Q: A phenylalanine stands on a strand of our target, a MoaD/ThiS family protein from Micrococcales, facing an antibody Fv.

The target sequence is: MPQIRVRFFAAAREAFGTKESTAAASTIDELMTTLTKDASTEATTVISRSSFLVNAVAATDPQAPLSEGDTVDVLPPFAGG

The starting Fv is: VH: QVQLQESGPGLVKPSETLSLTCTVSGFSLRDYFMHWVRQAPGKGLEWLGVIDYDGDALYNTPFTSRLTISVDTSKNQFSLKLSSVTAADTAVYYCARGKFPTGDHWGQGTLVTVSS VL: EIVLTQSPDFQSVTPKEKVTITCRASQSVSKELHWYQQKPDQSPKLLIKHASTLESGIPSRFSGSGSGTDFTLTINSLEAEDAATYYCQQSLRLPFTFGQGTKLEIK

Co-folded model of the target and the binder:
């Protein structure tokens, strides 16, 4: 299971209480599940509406594969998000 | 009334550091990302980086050794520092707010000329 | 980095005409392509985001289409105030990049 470096921006940082974390995940969809499994309603909502960058590339497919040591940036939507 | 205003010196000598400030009002800093974009005279737009209100930034990779973007939330200010400037850094510099990844409101821009 | 090439570089147009501007990406950007308008001596203004979504407050005569590598900005029934330079921007991959611009002038 790849170990992923996760960086939380803006409202995501507030919701998760940290600027960064690590998580084991093989896809973006699996990463979202791992990040939200014990999370508050606020954090779950933020993740569900966020944009994700995998090594500076926008993730447009939730089944996109992740590799060991990948960096995923979590950038939530603002205003009405 | 969303307002963004760039300010700083209009002239910077080669090898020195260009410092700019963007002062903002009319919106919550927590709701937007802030971008810096520049435009050389008669040329197109070049994205420099983006920052959130916590001070976490993403940079245009060639600039990472020379460019620092920062925020002072107590003053509603975002700042840009570009070190070791050359004539190639002469441009109009814009700050812009927006929902990632676009800028929906832009400042008026400020011209910075790098010359001896 | 992803290069965006616009066509044409310049076009002289008549009010009420339909105008089409294209943007071609050097590799697929999916729908992560946005359009800005920049009038002389002004800052850029966001028109279209994610290929086809009209920004709030932008007149309905502006529209965008495309995905992948080929994108189009259309102005139906051009108005004199639309004289400007138009830029596309991609956001699939950092660094974000812009096209070289398309300048529209009114005859």
């Amino acid at each position: 299971m790849p170990q992923i470096r996760v960086r939380f921006f803006a409202a995501a940082r507030e919701a998760f209480g940290t600027k960064e974390s690590t998580a084991a995940a093989s896809t973006i969809d699996e990463l979202m599940t791992t990040l939200t499994k014990d999370a508050s309603t606020e954090a779950t909502t933020v993740i569900s509406r966020s944009s994700f960058l995998v090594n500076a590339v926008a993730a447009t497919d939730p089944q996109a594969p992740l590799s060991e040591g990948d960096t995923v940036d979590v950038l939530p939507p603002f205003a009405g998000g | 009334q969303v307002q963004l205003q760039e300010s700083g010196p209009g002239l910077v000598k080669p090898s020195e550091t260009l410092s700019l400030t963007c002062t903002v009002s009319g919106f919550s800093l927590r709701d937007y990302f802030m971008h810096w974009v520049r435009q050389a005279p008669g040329k197109g737009l070049e994205w420099l980086g983006v920052i959130d209100y916590d001070g976490d930034a993403l940079y245009n990779t060639p600039f990472t050794s020379r460019l620092t973007i920062s925020v002072d939330t107590s003053k509603n200010q975002f700042s840009l520092k570009l070190s070791s400037v050359t004539a190639a850094d002469t441009a109009v510099y814009y700050c812009a707010r927006g929902k990632f990844p676009t800028g929906d409101h832009w400042g008026q821009g400020t011209l910075v000329t790098v010359s001896s | 980095e992803i290069v965006l090439t616009q066509s044409p570089d310049f076009q002289s147009v008549t009010p009420k005409e339909k105008v089409t501007i294209t943007c071609r990406a050097s590799q697929s950007v999916s729908k992560e392509l946005h359009w800005y308008q920049q009038k002389p001596d002004q800052s850029p203004k966001l028109l279209i985001k994610h290929a086809s979504t009209l920004e709030s407050g932008i007149p309905s005569r502006f529209s965008g289409s495309g995905s992948g590598t080929d994108f189009t900005l259309t102005i139906n029934s051009l108005e004199a105030e639309d004289a400007a330079t138009y830029y596309c921007q991609q956001s699939l991959r950092l660094p974000f990049t812009f096209g070289q611009g398309t300048k529209l002038e009114i005859k």

How do they meet?

A: That phenylalanine, F9, lies against H:F33, H:D56 and H:L58. H: and L: mark the antibody's heavy and light chains, target residues have no prefix, and numbering is sequential along each chain. The heavy chain also reaches helix residues R13 and E14 and strand residues L53 and L75, while CDR-L3 follows the loop from A56 to A58. All structures and binding outcomes here are predictions, with no measurements behind them.

Q: What happens with H:D56S in CDR-H2 plus H:K99D in CDR-H3?

A: The pair is predicted to bind worse, so the start remains the working design. Serine keeps touching F9 but trades a salt bridge with K19 for a hydrogen bond to R13. H:K99 rested against F78, whereas aspartate meets P77 and hydrogen-bonds to the F78 backbone. Neither change can be blamed individually.

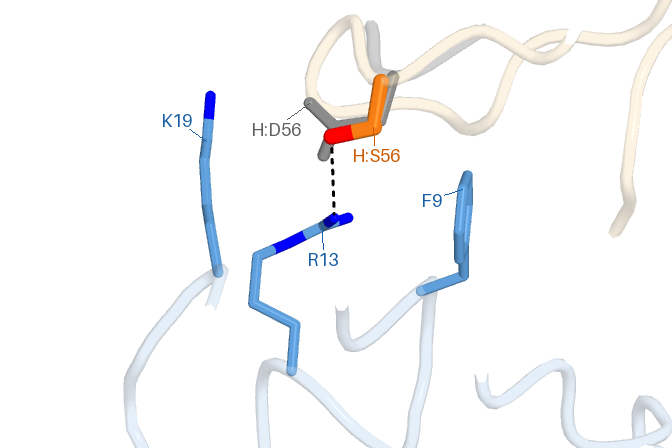
H:D56S beside F9, R13 and K19, with the old side chain gray, the new one orange and target residues blue. These views use one predicted model apiece and draw its polar contacts as dashes; the text goes by what most predictions agree on, which may be fewer bonds.

Q: What about H:G98V in CDR-H3?

A: The calculation strongly disfavors it. Glycine has no stable target contact, and the valine design cannot be placed reliably. The loop may need glycine's small size or backbone freedom.

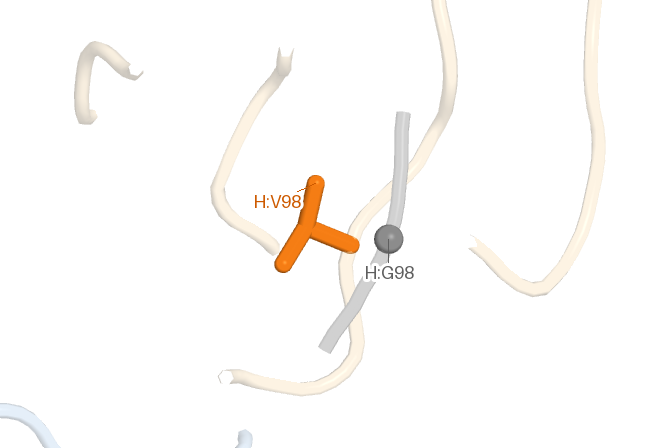
The H:G98V site in close-up.

Q: And L:L92M in CDR-L3?

A: It is predicted to boost binding and joins the working design. The backbone hydrogen bond with A58 persists, while leucine's contact with V57 disappears. These contacts do not explain the gain.

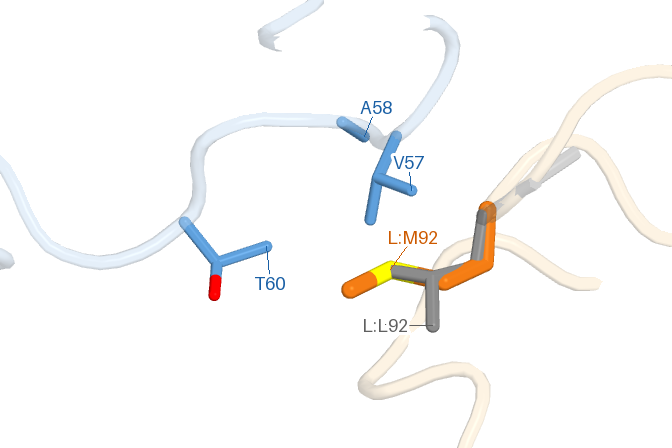
L:L92M with V57, A58 and T60.

Q: How does H:L58K in CDR-H2 fare?

A: This design is expected to be a much weaker binder. Lysine touches F9, as leucine does, and adds a salt bridge with D73, but it sits near positively charged R7. Repulsion and the cost of burying a charge probably outweigh the new pairing.

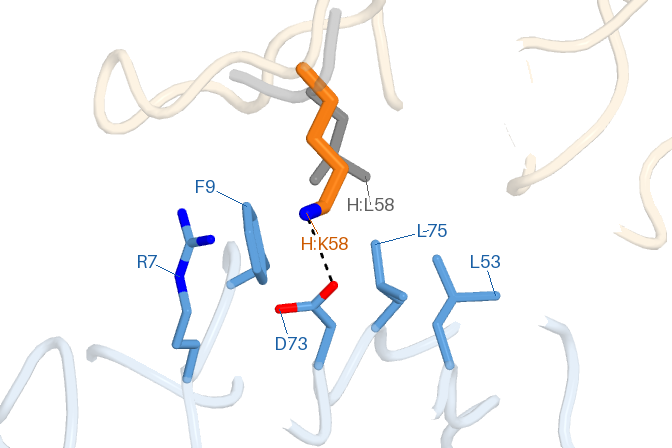
H:L58K among R7, F9 and D73.

Q: What does L:L94I do in CDR-L3?

A: Predicted binding is about the same, so leucine stays. Isoleucine preserves the backbone hydrogen bond with A56 but loses the packing against L53 and A56. Elsewhere, H:Y53 gains contact with E14.

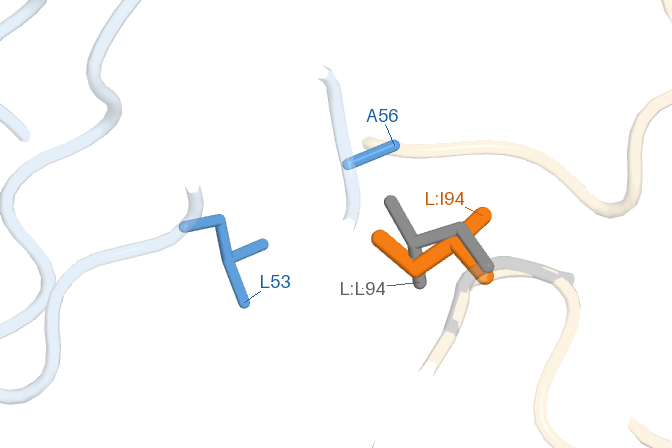
L:L94I beside L53 and A56.

Q: And L:S91M, in the same loop?

A: It is predicted to diminish binding sharply. Serine only grazes A58, and methionine leaves the complex without a dependable modelled arrangement. There may be too little room for a long side chain.

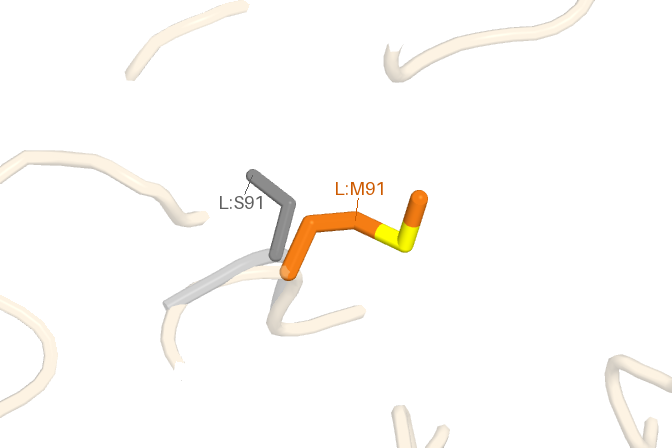
A close view of L:S91M.

Q: What comes of L:S30F in CDR-L1?

A: The calculation is indifferent, and serine stays. The ring rests against T60, which serine only brushes, but that extra contact brings no evident benefit.

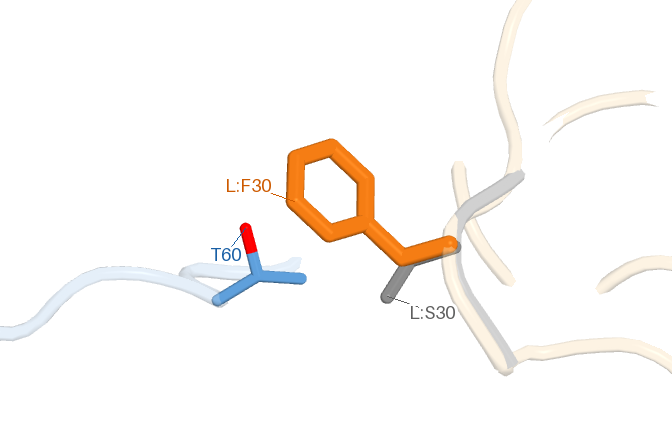
L:S30F next to T60.

Q: How about H:Y53T in CDR-H2?

A: It is expected to reduce affinity. Tyrosine lies against A10 and hydrogen-bonds to E14, whereas threonine merely skims A79 and G80. H:R30 also loses its salt bridge with E14, and H:D54 ends up near that like charge. H:D56 pairs with R13 and stops packing against K19. Threonine seems too short to take over tyrosine's hold on the helix.

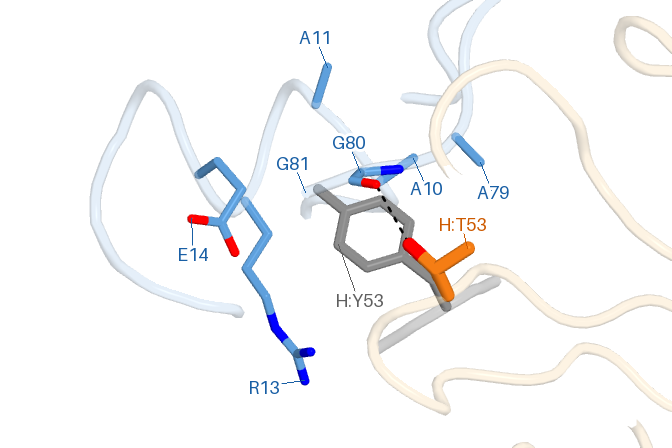
H:Y53T with A10, E14, A79 and G80.

Q: And its neighbor, H:D54L?

A: This design is predicted to bind far better and becomes the working design. Aspartate formed a salt bridge with R13. Leucine nestles against both A10 and R13, and its backbone hydrogen-bonds to R13. Meanwhile, H:D56 switches its salt bridge from K19 to R13. Plausibly, leucine adds nonpolar packing while the arginine still gets an acidic partner.

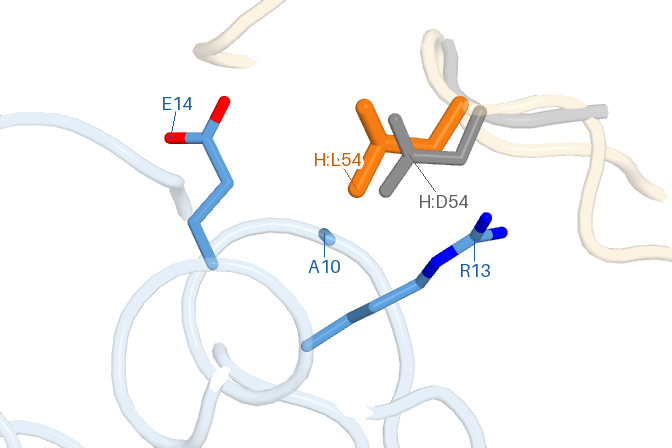
H:D54L beside A10, R13 and E14.

Q: What about H:F100W in CDR-H3 with L:E32L in CDR-L1?

A: Together they are expected to enhance affinity, and both are carried forward. Phenylalanine contacts L75 at this stage, while the larger tryptophan spans L53 and L75. L:E32 had no lasting contact, and leucine lightly touches A58 and T60. Fuller coverage of the hydrophobic patch or removal of a charge could help, but their contributions cannot be separated.

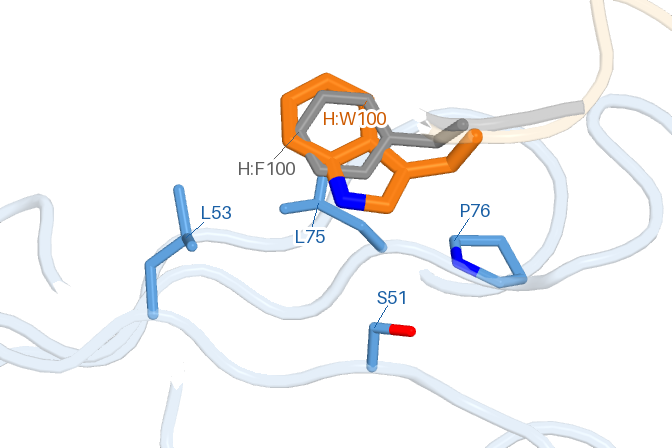
H:F100W with S51, L53, L75 and P76.

Q: What do H:S28N and H:R30K do together in CDR-H1?

A: They leave predicted affinity essentially unchanged, and neither is kept. Neither serine nor asparagine at H:28 engages the target steadily, and lysine gives up arginine's salt bridge with E14.

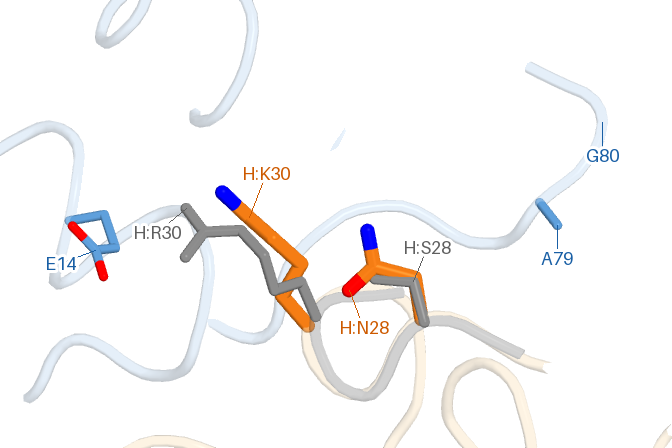
H:S28N and H:R30K with E14, A79 and G80.

Q: And H:R30K alone?

A: Again the calculation shows no preference, so arginine stays. Lysine loses the E14 bridge and just brushes F78. That bridge appears dispensable, perhaps because water competes well for these charges.

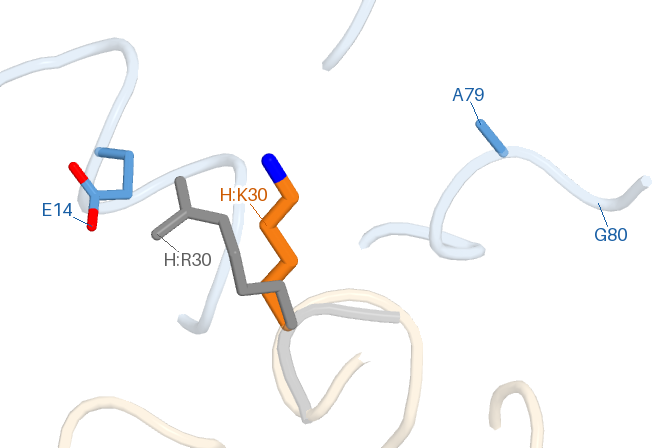
H:R30K with E14, A79 and G80.

Q: How does H:F33Y in CDR-H1 turn out?

A: It is predicted to bind about equally well and is not adopted. Phenylalanine covers F9 and L75. Tyrosine keeps L75, leaves F9 for A10, P76 and A79, and hydrogen-bonds to the P76 backbone. Backbone hydrogen bonds also appear from H:D31 to A79 and from H:W100 to P77, but H:W100 loses L53. The gains and losses may cancel.

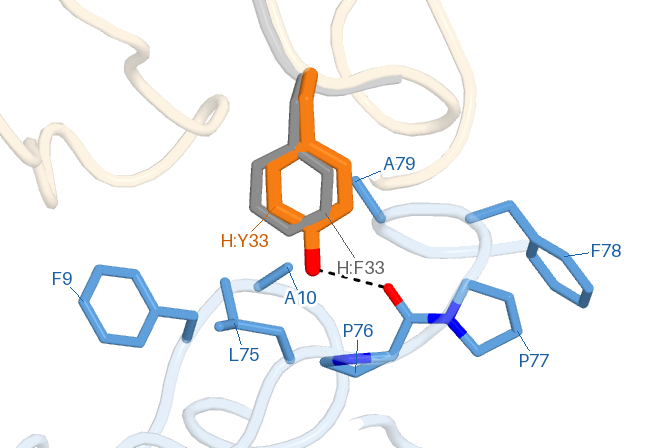
H:F33Y among F9, A10, L75, P76 and A79.

Q: What about L:S30T?

A: Computed binding holds level, and serine remains. Like phenylalanine earlier, threonine turns a glancing touch on T60 into closer packing, suggesting that this contact matters little.

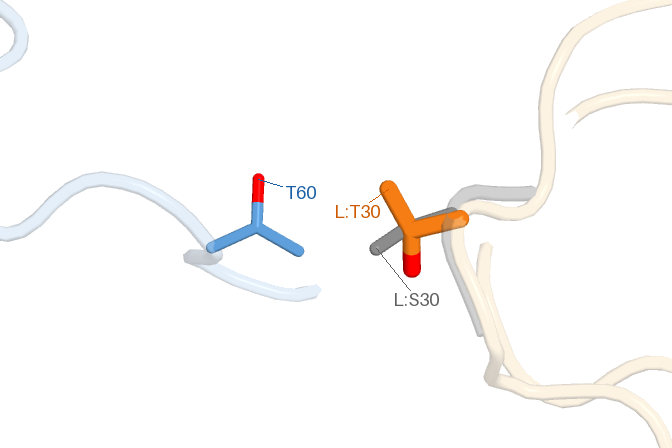
L:S30T beside T60.

Q: And H:D56G?

A: No real shift in affinity is expected, so aspartate stays. Glycine gives up the R13 salt bridge and only grazes F9 and R13. This suggests that the predicted gain from H:D54L owes more to leucine itself than to the relocated bridge.

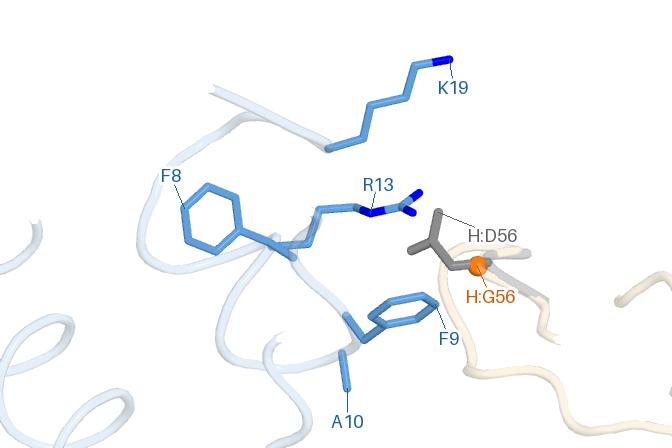
H:D56G with F9, R13 and K19.

Q: What does L:L94I do in the current working design?

A: Once more it is neutral in the calculation and is left out. Isoleucine retains both the packing and the backbone bond with A56 but loses L53. Elsewhere, the H:L54 backbone regains a hydrogen bond to R13, which seems to come and go between models.

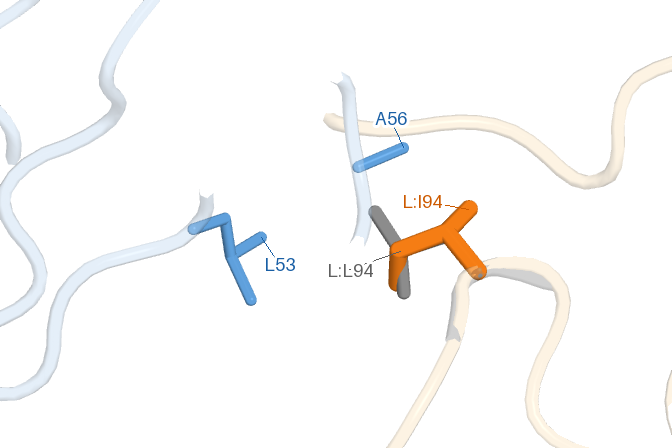
L:L94I with L53 and A56.

Q: How about L:M92V with L:L94W?

A: That design is predicted to bind far worse. The backbone bonds with A58 and A56 survive, but methionine's contact with T60, present in the working design, vanishes, as does leucine's packing against L53 and A56. Valine may be too short or tryptophan too bulky; neither change is isolated.

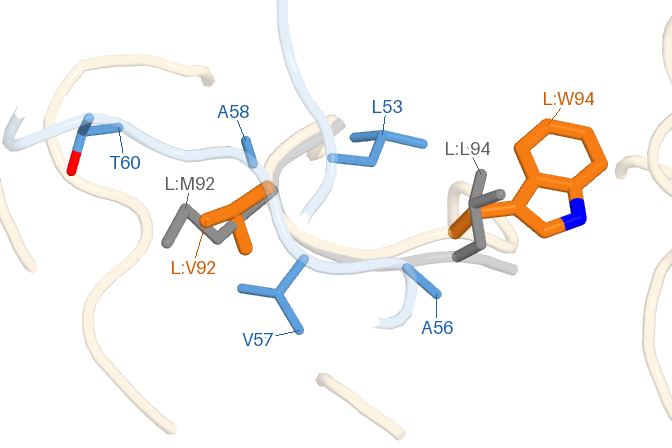
L:M92V and L:L94W with L53, A56, A58 and T60.

Q: And H:D31N in CDR-H1?

A: Predicted binding hardly moves, so aspartate stays. A faint contact with A79 gives way to a faint one with F78, suggesting that this charge contributes little.

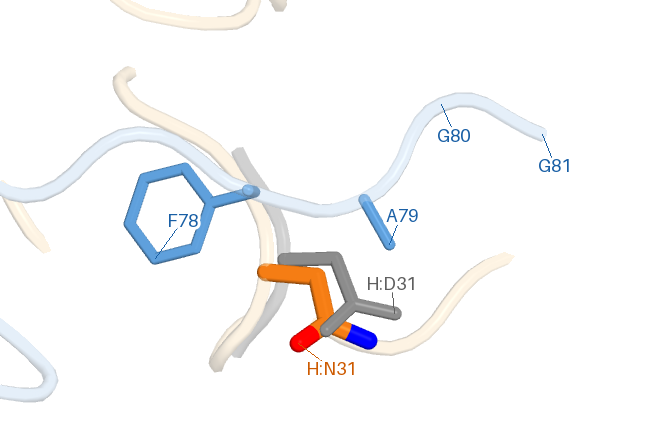
H:D31N near F78 and A79.

Q: Which design comes out best overall?

A: The one carrying H:D54L, H:F100W, L:E32L and L:L92M. It is expected to be a far stronger binder than the start, and its interface is modelled with confidence.

Its sequence is: VH: QVQLQESGPGLVKPSETLSLTCTVSGFSLRDYFMHWVRQAPGKGLEWLGVIDYLGDALYNTPFTSRLTISVDTSKNQFSLKLSSVTAADTAVYYCARGKWPTGDHWGQGTLVTVSS VL: EIVLTQSPDFQSVTPKEKVTITCRASQSVSKLLHWYQQKPDQSPKLLIKHASTLESGIPSRFSGSGSGTDFTLTINSLEAEDAATYYCQQSMRLPFTFGQGTKLEIK

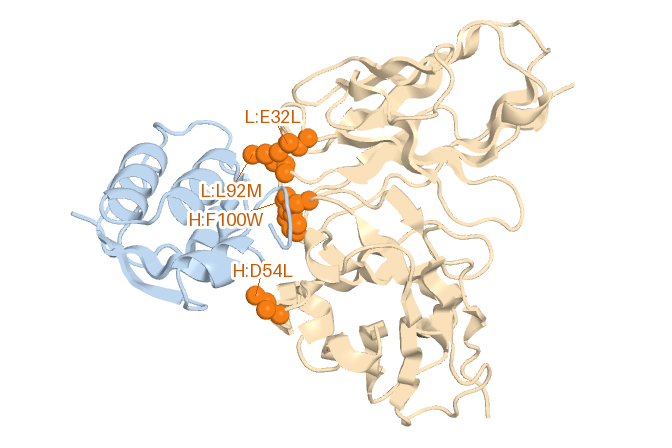
The whole final complex, with the target pale blue, the binder pale orange and side chains that differ from the start as orange spheres.

Q: So what does this target want from a binder?

A: The predictions favor nonpolar packing supported by hydrogen bonds. Around A10 and the helix, that means leucine at H:54, the clearest single gain, and tyrosine at H:53 reaching E14. Over F9, L53 and L75, they favor an aromatic at H:33, leucine at H:58 and tryptophan at H:100, the last assessed only alongside L:E32L. Along the A56 to A58 loop, they favor backbone pairing, with methionine at L:92 and leucine or isoleucine at L:94.

The salt bridges from H:R30 and H:D56 each look optional, and L:30 and H:31 tolerate the changes tried. The predictions argue against added bulk at H:G98 or L:S91, lysine at H:58 near R7, shortening H:Y53 to threonine, and the pairs H:D56S with H:K99D and L:M92V with L:L94W.